User: A loop tyrosine flanked by glycines stands out on the target, the putative regulatory protein J5585_09630 from Bacillota.

The target is: MKFIGIGYGSMVSGDRIIAVCSPESAPVKRMVSDAKDSGRLIDVTCGKKTKAVIVTDSDHIILSALSAESLSEKLDAAEE

The starting antibody Fv is: VH: QVQLQQWGAGLLKPSETLSLTCAVYGGSFSDDYYSWIRQPPGKGLEWIGEIDSDGSTNYNPSLKSRVTISVDTSKNQFSLKLSSVTAADTAVYYCAREAELSDSIAMANWGQGTLVTVSS VL: DVVMTQSPLSLPVTPGEPASISCRSSQSLPKGFGGYFLDWYLQKPGQSPQLLIYLVSKRASGVPDRFSGSGSGTDFTLKISRVEAEDVGVYYCMQLSHGSITFGQGTKVEIK

The two are predicted to dock like this:
Amino acid sequence: MKFIGIGYGSMVSGDRIIAVCSPESAPVKRMVSDAKDSGRLIDVTCGKKTKAVIVTDSDHIILSALSAESLSEKLDAAEE
Amino acid sequence: QVQLQQWGAGLLKPSETLSLTCAVYGGSFSDDYYSWIRQPPGKGLEWIGEIDSDGSTNYNPSLKSRVTISVDTSKNQFSLKLSSVTAADTAVYYCAREAELSDSIAMANWGQGTLVTVSS
Amino acid sequence: DVVMTQSPLSLPVTPGEPASISCRSSQSLPKGFGGYFLDWYLQKPGQSPQLLIYLVSKRASGVPDRFSGSGSGTDFTLKISRVEAEDVGVYYCMQLSHGSITFGQGTKVEIK
Repeated sequence: MKFIGIGYGSMVSGDRIIAVCSPESAPVKRMVSDAKDSGRLIDVTCGKKTKAVIVTDSDHIILSALSAESLSEKLDAAEE
Repeated sequence: QVQLQQWGAGLLKPSETLSLTCAVYGGSFSDDYYSWIRQPPGKGLEWIGEIDSDGSTNYNPSLKSRVTISVDTSKNQFSLKLSSVTAADTAVYYCAREAELSDSIAMANWGQGTLVTVSS
Repeated sequence: DVVMTQSPLSLPVTPGEPASISCRSSQSLPKGFGGYFLDWYLQKPGQSPQLLIYLVSKRASGVPDRFSGSGSGTDFTLKISRVEAEDVGVYYCMQLSHGSITFGQGTKVEIK
């Protein structure tokens, strides 16, 4: 398993994903703010609403316009 | 089988406010984006703006000062208001649903179009 | 401020022959971690536009495989390998970058 699409032609290594979070909770919002302040935030939403927050094992935080459900399906397919 | 139906007044005088409504059938309203696009007679497509189910908007910078897009989630509807119209605003107006596809979001469903004529 | 320029603007075709439509952006489209935000739409006579190709080369559901998209940077192409009568209409490219959506001016495909 290698890379999955995370929206708008961007890809991430599926093996490097720790969590896929809802953007709505206060703890996740603080995590996003902290990542932005320290240069660890990767925004691939292209101006659309964030639907998922991806946590990587390098502590980079990725914002995706794809839903957590869509990302989960891609991860499941990549396990084949 | 998502379908969009749109309506509103088709004849306006200069300085009036254009008002159109689009209803969404056969799908969840809460996960999608919704756009308005217009096409002057014999000309190409121009994006006006978009709204999500939470009411957040993005507008075409050239129209932003005159455009308001709003949503009524209880009715699965979204609307366009364009203030201070002139003859240059005469066009067919379309609503469209921006659907999540496998790797992107694209305008997968379109309304039937409404011709709005602004008298000279 | 991105301008999308299509060529040709009018494309008379003979059924069964290939067709090719070019779309060129005035600036390089964004190339972050992935690809380019370029879609193609077809507006058949008297109809609303319909999605044909998204993300440069991905066909929308129900779109025949005679339609293909390619390109990168500023140059993008839609090809129809064998034009059929039902393919007549106006083809638009569309991009998302710099916080807005921009359409090309359209290419009218018609049977000669």

How do they meet?

Model: Both antibody chains surround that tyrosine, Y8, while heavy-chain carboxylates meet target K48, K49 and K74. All structures and binding outcomes here are computed, not measured. Numbering is sequential along each chain; binder residues are marked heavy or light, and the rest are the target's.

User: Trial 1 changes heavy E to Q at position 98 and I to F at 105, plus light F to V at 37 and L to Y at 55. The glutamate pairs with K48; the others touch Y8. What happens?

Model: Predicted binding is about level, so the start remains the reference, the best design so far. Heavy F105 adds G7 and L66, perhaps offsetting a K48 salt bridge reduced to a hydrogen bond.

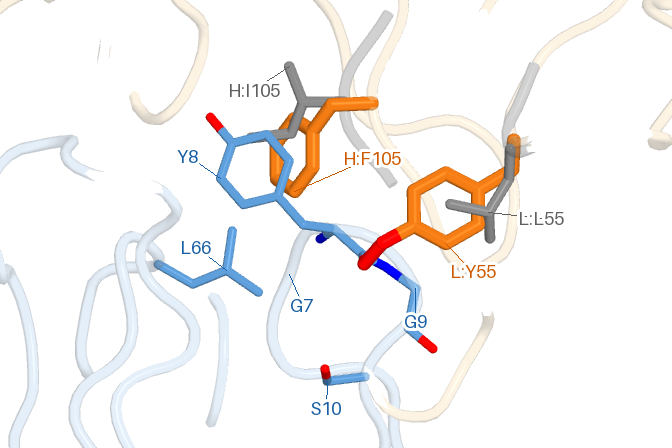
Heavy I to F at position 105 and light L to Y at 55 near Y8, with old side chains gray, new orange and target blue. Throughout, dashed lines are the polar contacts of just the one model drawn; some don't hold up in repeat predictions, and the text doesn't count them.

User: Trial 2 changes heavy D to P at position 31, Y to F at 33, S to D at 102 and S to H at 104. These contact K51, K48 and K49, K74, and Y8, respectively.

Model: Little difference is expected. Hydrogen bonds disappear, but a new salt bridge from heavy D52 to K51 may compensate.

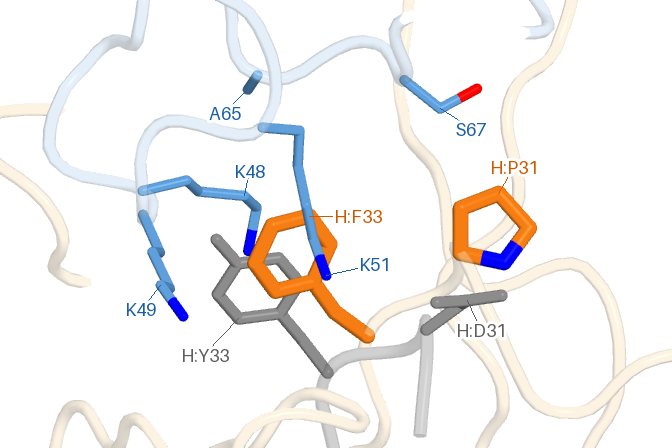
Heavy Y to F at position 33 and D to P at 31, near K48, K51 and S67.

User: Trial 3 changes heavy S to N at position 104, plus light F to L at 37 and H to E at 98. Serine and phenylalanine touch Y8; histidine has no steady partner.

Model: This is expected to help and becomes the reference. Light L37 holds Y8 and C46, light E98 grazes C46 and G47, and heavy D31 gains L66 and S67. The benefit may be partly indirect.

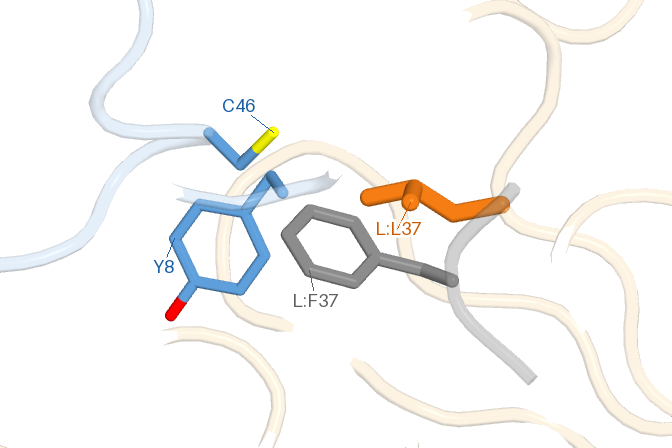
Light F to L at position 37, beside Y8 and C46.

User: Trial 4 changes heavy N to S at position 104, plus light E to I at 98 and G to S at 99. The first two graze Y8 and C46, respectively; the glycine hydrogen-bonds to C46's backbone.

Model: The set is expected to hurt. The pose shifts and both light positions disengage, suggesting that contact around C46 matters.

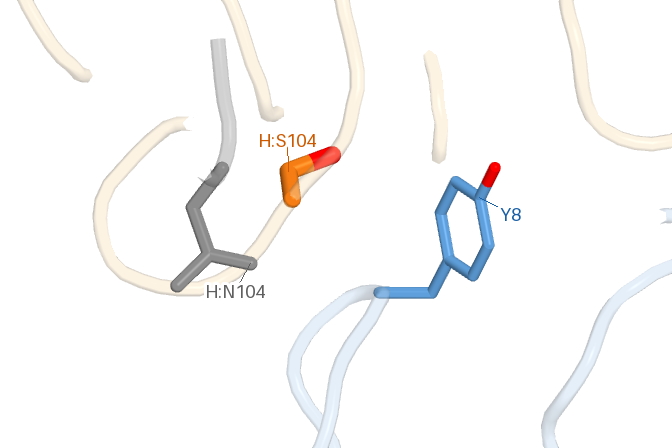
Heavy N to S at position 104, beside Y8.

User: Trial 5 changes heavy D to E at position 52, K51's salt-bridge partner, plus light E to A at 98 and G to I at 99, both by C46.

Model: It is expected to hurt. Heavy E52 switches to K49, and both light positions again leave C46; either could be responsible.

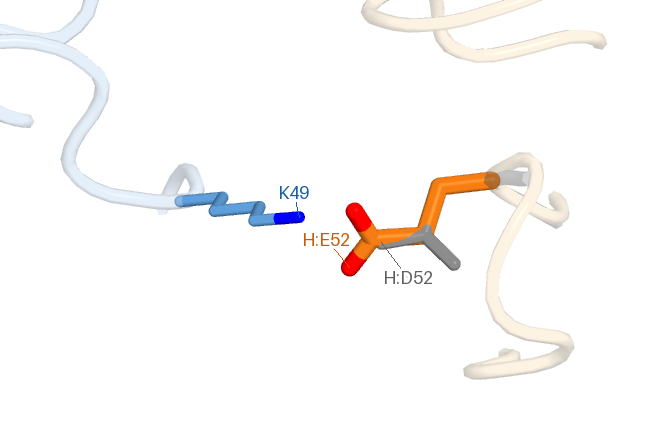
Heavy D to E at position 52, beside K49.

User: Trial 6 changes heavy D to P at position 103, plus light G to V at 32, G to L at 34 and I to Y at 101. Only light G34 makes contact, brushing Y8 through S10.

Model: Together they are expected to help, giving a new reference. Heavy P103 and light L34 form backbone hydrogen bonds with G9, light V32 rests against it, and light Y101 hydrogen-bonds to K48. Lacking a side chain, G9 probably allows this close approach.

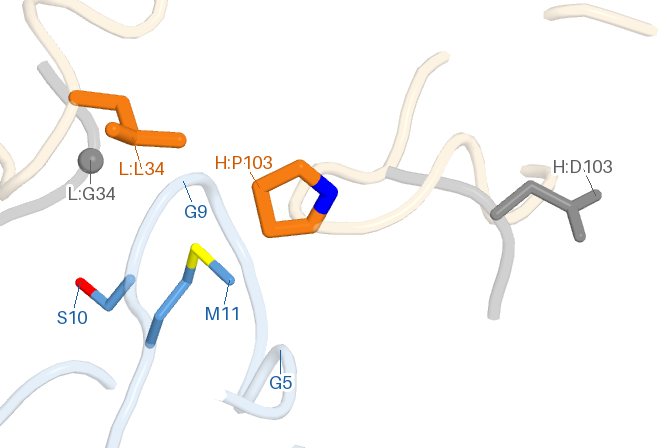
Heavy D to P at position 103 and light G to L at 34, near G9 and M11.

User: Trial 7 changes heavy D to N at position 31, E to Q at 100 and N to H at 104. Their partners are K51 and S67, K74, and Y8 and G9.

Model: These replacements are expected to hurt. Heavy Q100 reaches Y8, A65 and L66, apparently too little to repay the lost K74 salt bridge and G9 hydrogen bond.

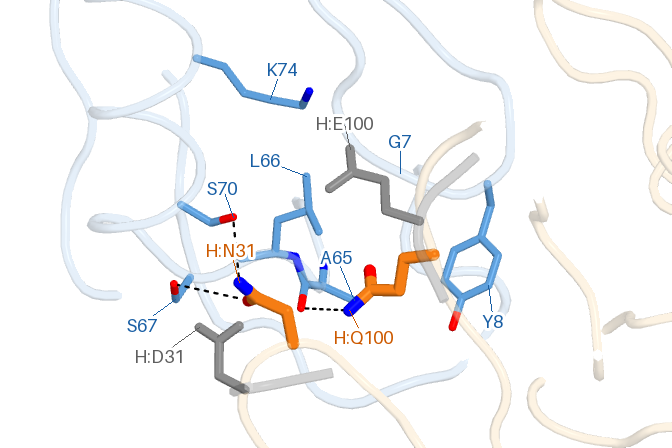
Heavy D to N at position 31 and E to Q at 100, near Y8, S67 and K74.

User: Trial 8 changes heavy D to M at position 52 and N to D at 58, plus light F to M at 33 and E to P at 98. Their contacts include K51, K48, M11 and C46, respectively.

Model: This is expected to hurt badly. No reliable pose emerges, so explanations are tentative: methionine cannot form the K51 salt bridge, and proline may distort the backbone facing C46.

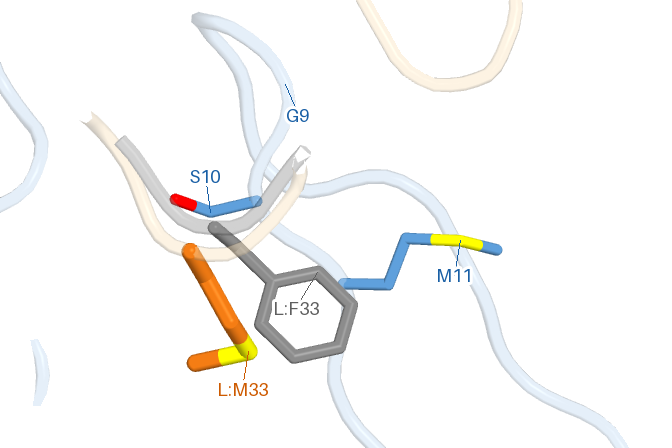
Light F to M at position 33, near S10 and M11.

User: Trial 9 changes heavy E to W at position 100, plus light V to M at 32 and Y to Q at 101. They meet K74, G9 and K48.

Model: The combination is expected to hurt. Tryptophan and methionine add packing, but the K74 salt bridge goes and light Q101 only skims K48, plausibly the greater cost.

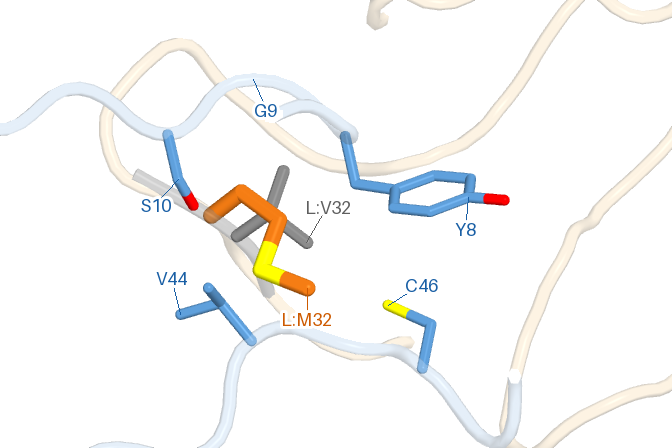
Light V to M at position 32, near G9, V44 and C46.

User: Trial 10 changes light V to G at position 32, E to K at 98 and G to S at 99. Valine touches G9; the others bond to C46's backbone.

Model: That is expected to hurt. Light S99 keeps its bond, so looser G9 packing or light K98's missing bond is a likelier cause.

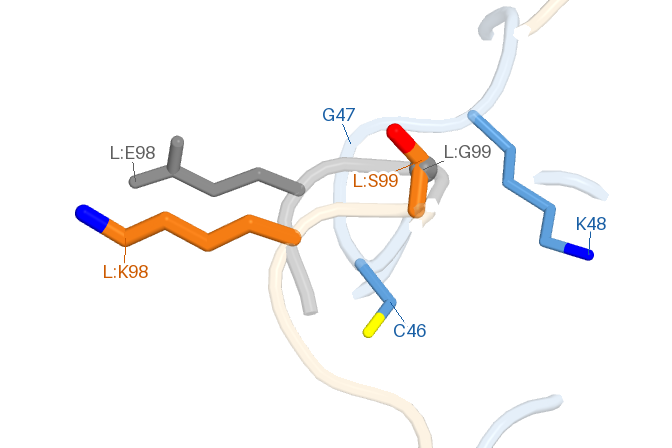
Light G to S at position 99 and E to K at 98, near C46 and G47.

User: Trial 11 changes heavy N to I at position 104 and I to N at 105, plus light L to K at 96. All touch Y8, the leucine also C46 and K48.

Model: They are expected to hurt severely, and the binder cannot be placed confidently. Possibly Y8 loses its hydrophobic cover while the new lysine repels K48.

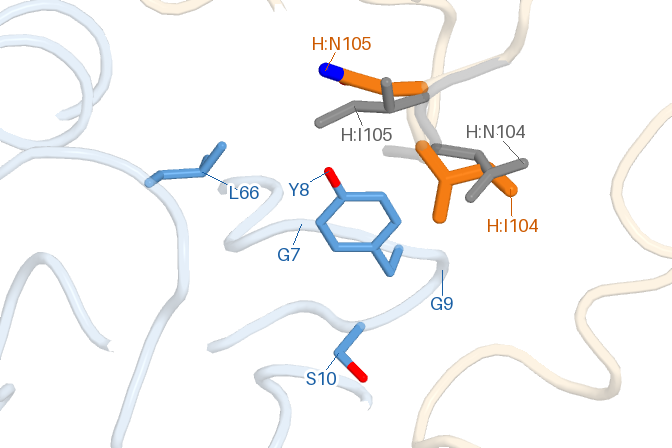
Heavy N to I at position 104 and I to N at 105, overlaid on the earlier pose near Y8.

User: Trial 12 changes heavy D to T at position 31, Y to E at 33 and N to D at 58, plus light L to F at 34. The heavy residues contact K48, K51 and S67 between them; leucine meets G9.

Model: It is expected to hurt greatly, although heavy E33 forms salt bridges with K48 and K51. Heavy T31 abandons K51 and S67, and bonds to G9 and C46 vanish elsewhere. Extra charge seemingly cannot replace that fit.

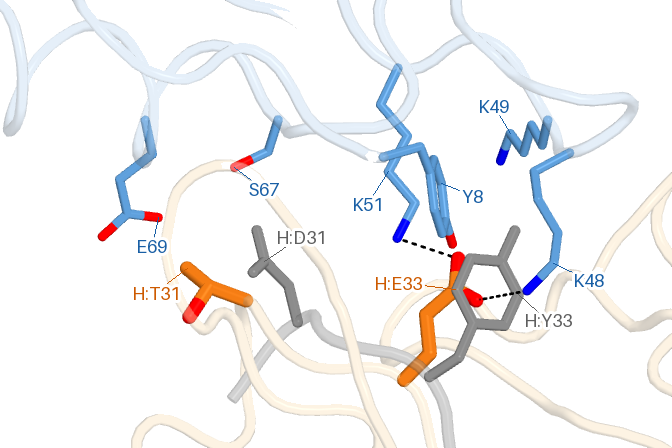
Heavy Y to E at position 33 and D to T at 31, near K48, K51 and E69.

User: Trial 13 changes heavy S to T at position 102, which grazes G5 and K74, plus light V to I at 32 and Y to Q at 101, on G9 and K48.

Model: This is expected to hurt sharply. Light Q101 again loses tyrosine's hold on K48, and light E98 its C46 bond, though the contacts don't explain so large a drop.

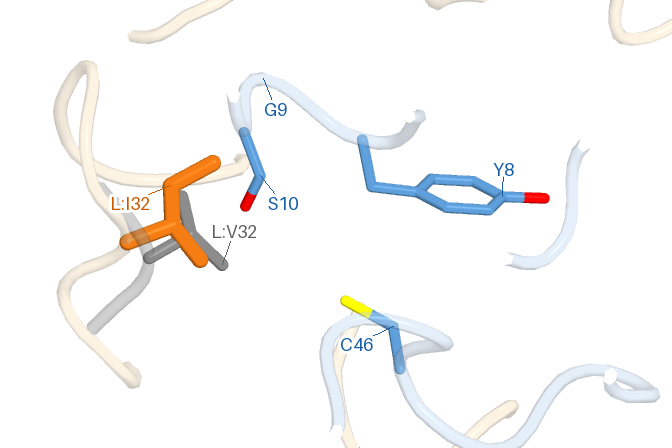
Light V to I at position 32, beside G9.

User: Trial 14 changes heavy L to I at position 101, which lacks steady contact, plus light F to Q at 33, on S10 and M11, and G to H at 99, bonded to C46.

Model: These are expected to help and carry forward as the reference. Light Q33 adds a hydrogen bond to M11's backbone, and light H99 adds G47 packing. Both keep their earlier contacts, which may explain the gain.

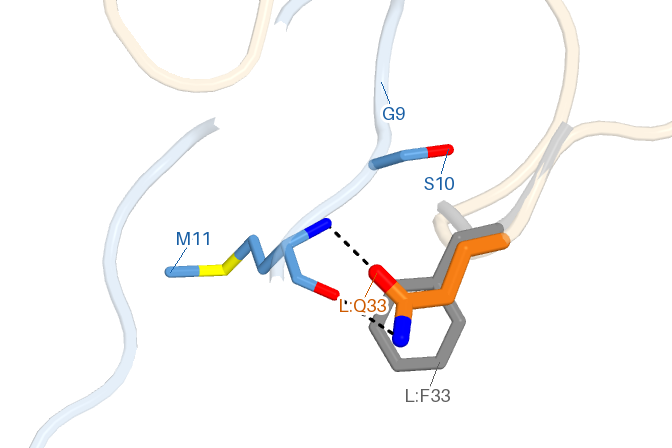
Light F to Q at position 33, near S10 and M11.

User: Trial 15 changes heavy N to G at position 58, P to K at 103 and I to V at 105. Asparagine brushes K48, proline bonds to the Y8 and G9 backbones, and isoleucine touches Y8.

Model: The trio is expected to hurt badly. Heavy K103 keeps the G9 bond but loses Y8's, while heavy V105 still touches Y8. Proline's rigidity may be what positions this loop.

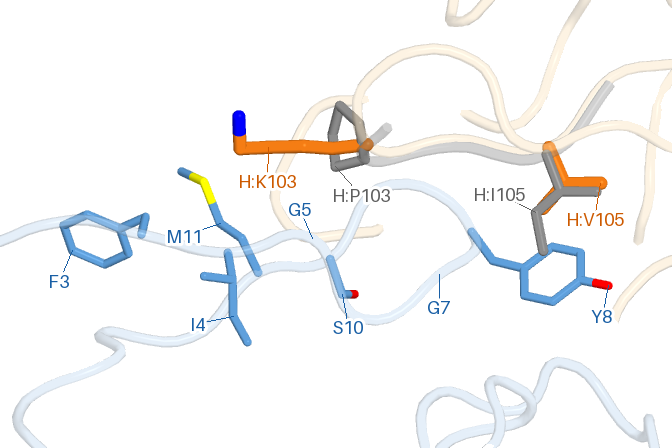
Heavy P to K at position 103 and I to V at 105, near G5, Y8 and M11.

User: Trial 16 changes heavy Y to W at position 33, on K48 and K49, plus light V to A at 32 and L to V at 34, both on G9, and E to F at 98, by C46.

Model: They are expected to hurt. The smaller light residues still reach G9, but heavy W33 lacks the bond to K49's backbone, one plausible cost.

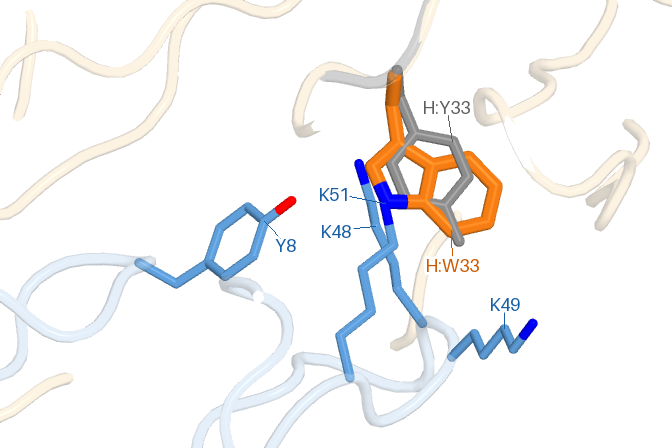
Heavy Y to W at position 33, near K48 and K49.

User: Which design is best overall?

Model: The one combining trials 3, 6 and 14. Its predicted binding far exceeds the start's, with a moderately confident interface.

Its sequence is: VH: QVQLQQWGAGLLKPSETLSLTCAVYGGSFSDDYYSWIRQPPGKGLEWIGEIDSDGSTNYNPSLKSRVTISVDTSKNQFSLKLSSVTAADTAVYYCAREAEISPNIAMANWGQGTLVTVSS VL: DVVMTQSPLSLPVTPGEPASISCRSSQSLPKVQLGYLLDWYLQKPGQSPQLLIYLVSKRASGVPDRFSGSGSGTDFTLKISRVEAEDVGVYYCMQLSEHSYTFGQGTKVEIK

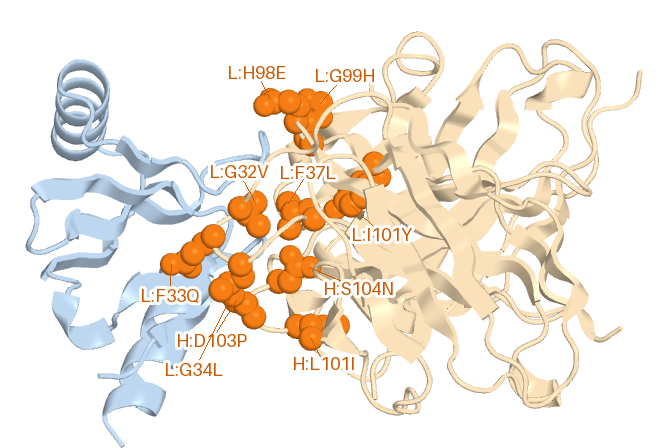
The final complex, target pale blue and binder pale orange, with replaced side chains as orange spheres.

User: What does this target want?

Model: The predictions favor hydrophobic side chains around Y8, at heavy 105 and light 37 and 96. They favor carboxylates at heavy 50, 52, 54, 98 and 100 facing the lysines, with tyrosines at heavy 33 and light 101 against K48. Heavy P103 and N104 and light Q33 and L34 bond to the backbone from Y8 to M11, and light H99 to that of C46.

They disfavor trading those tyrosines for glutamate or glutamine, removing the salt bridges to K51 or K74, and placing lysine near Y8. Because replacements come in groups, each individual preference remains an inference.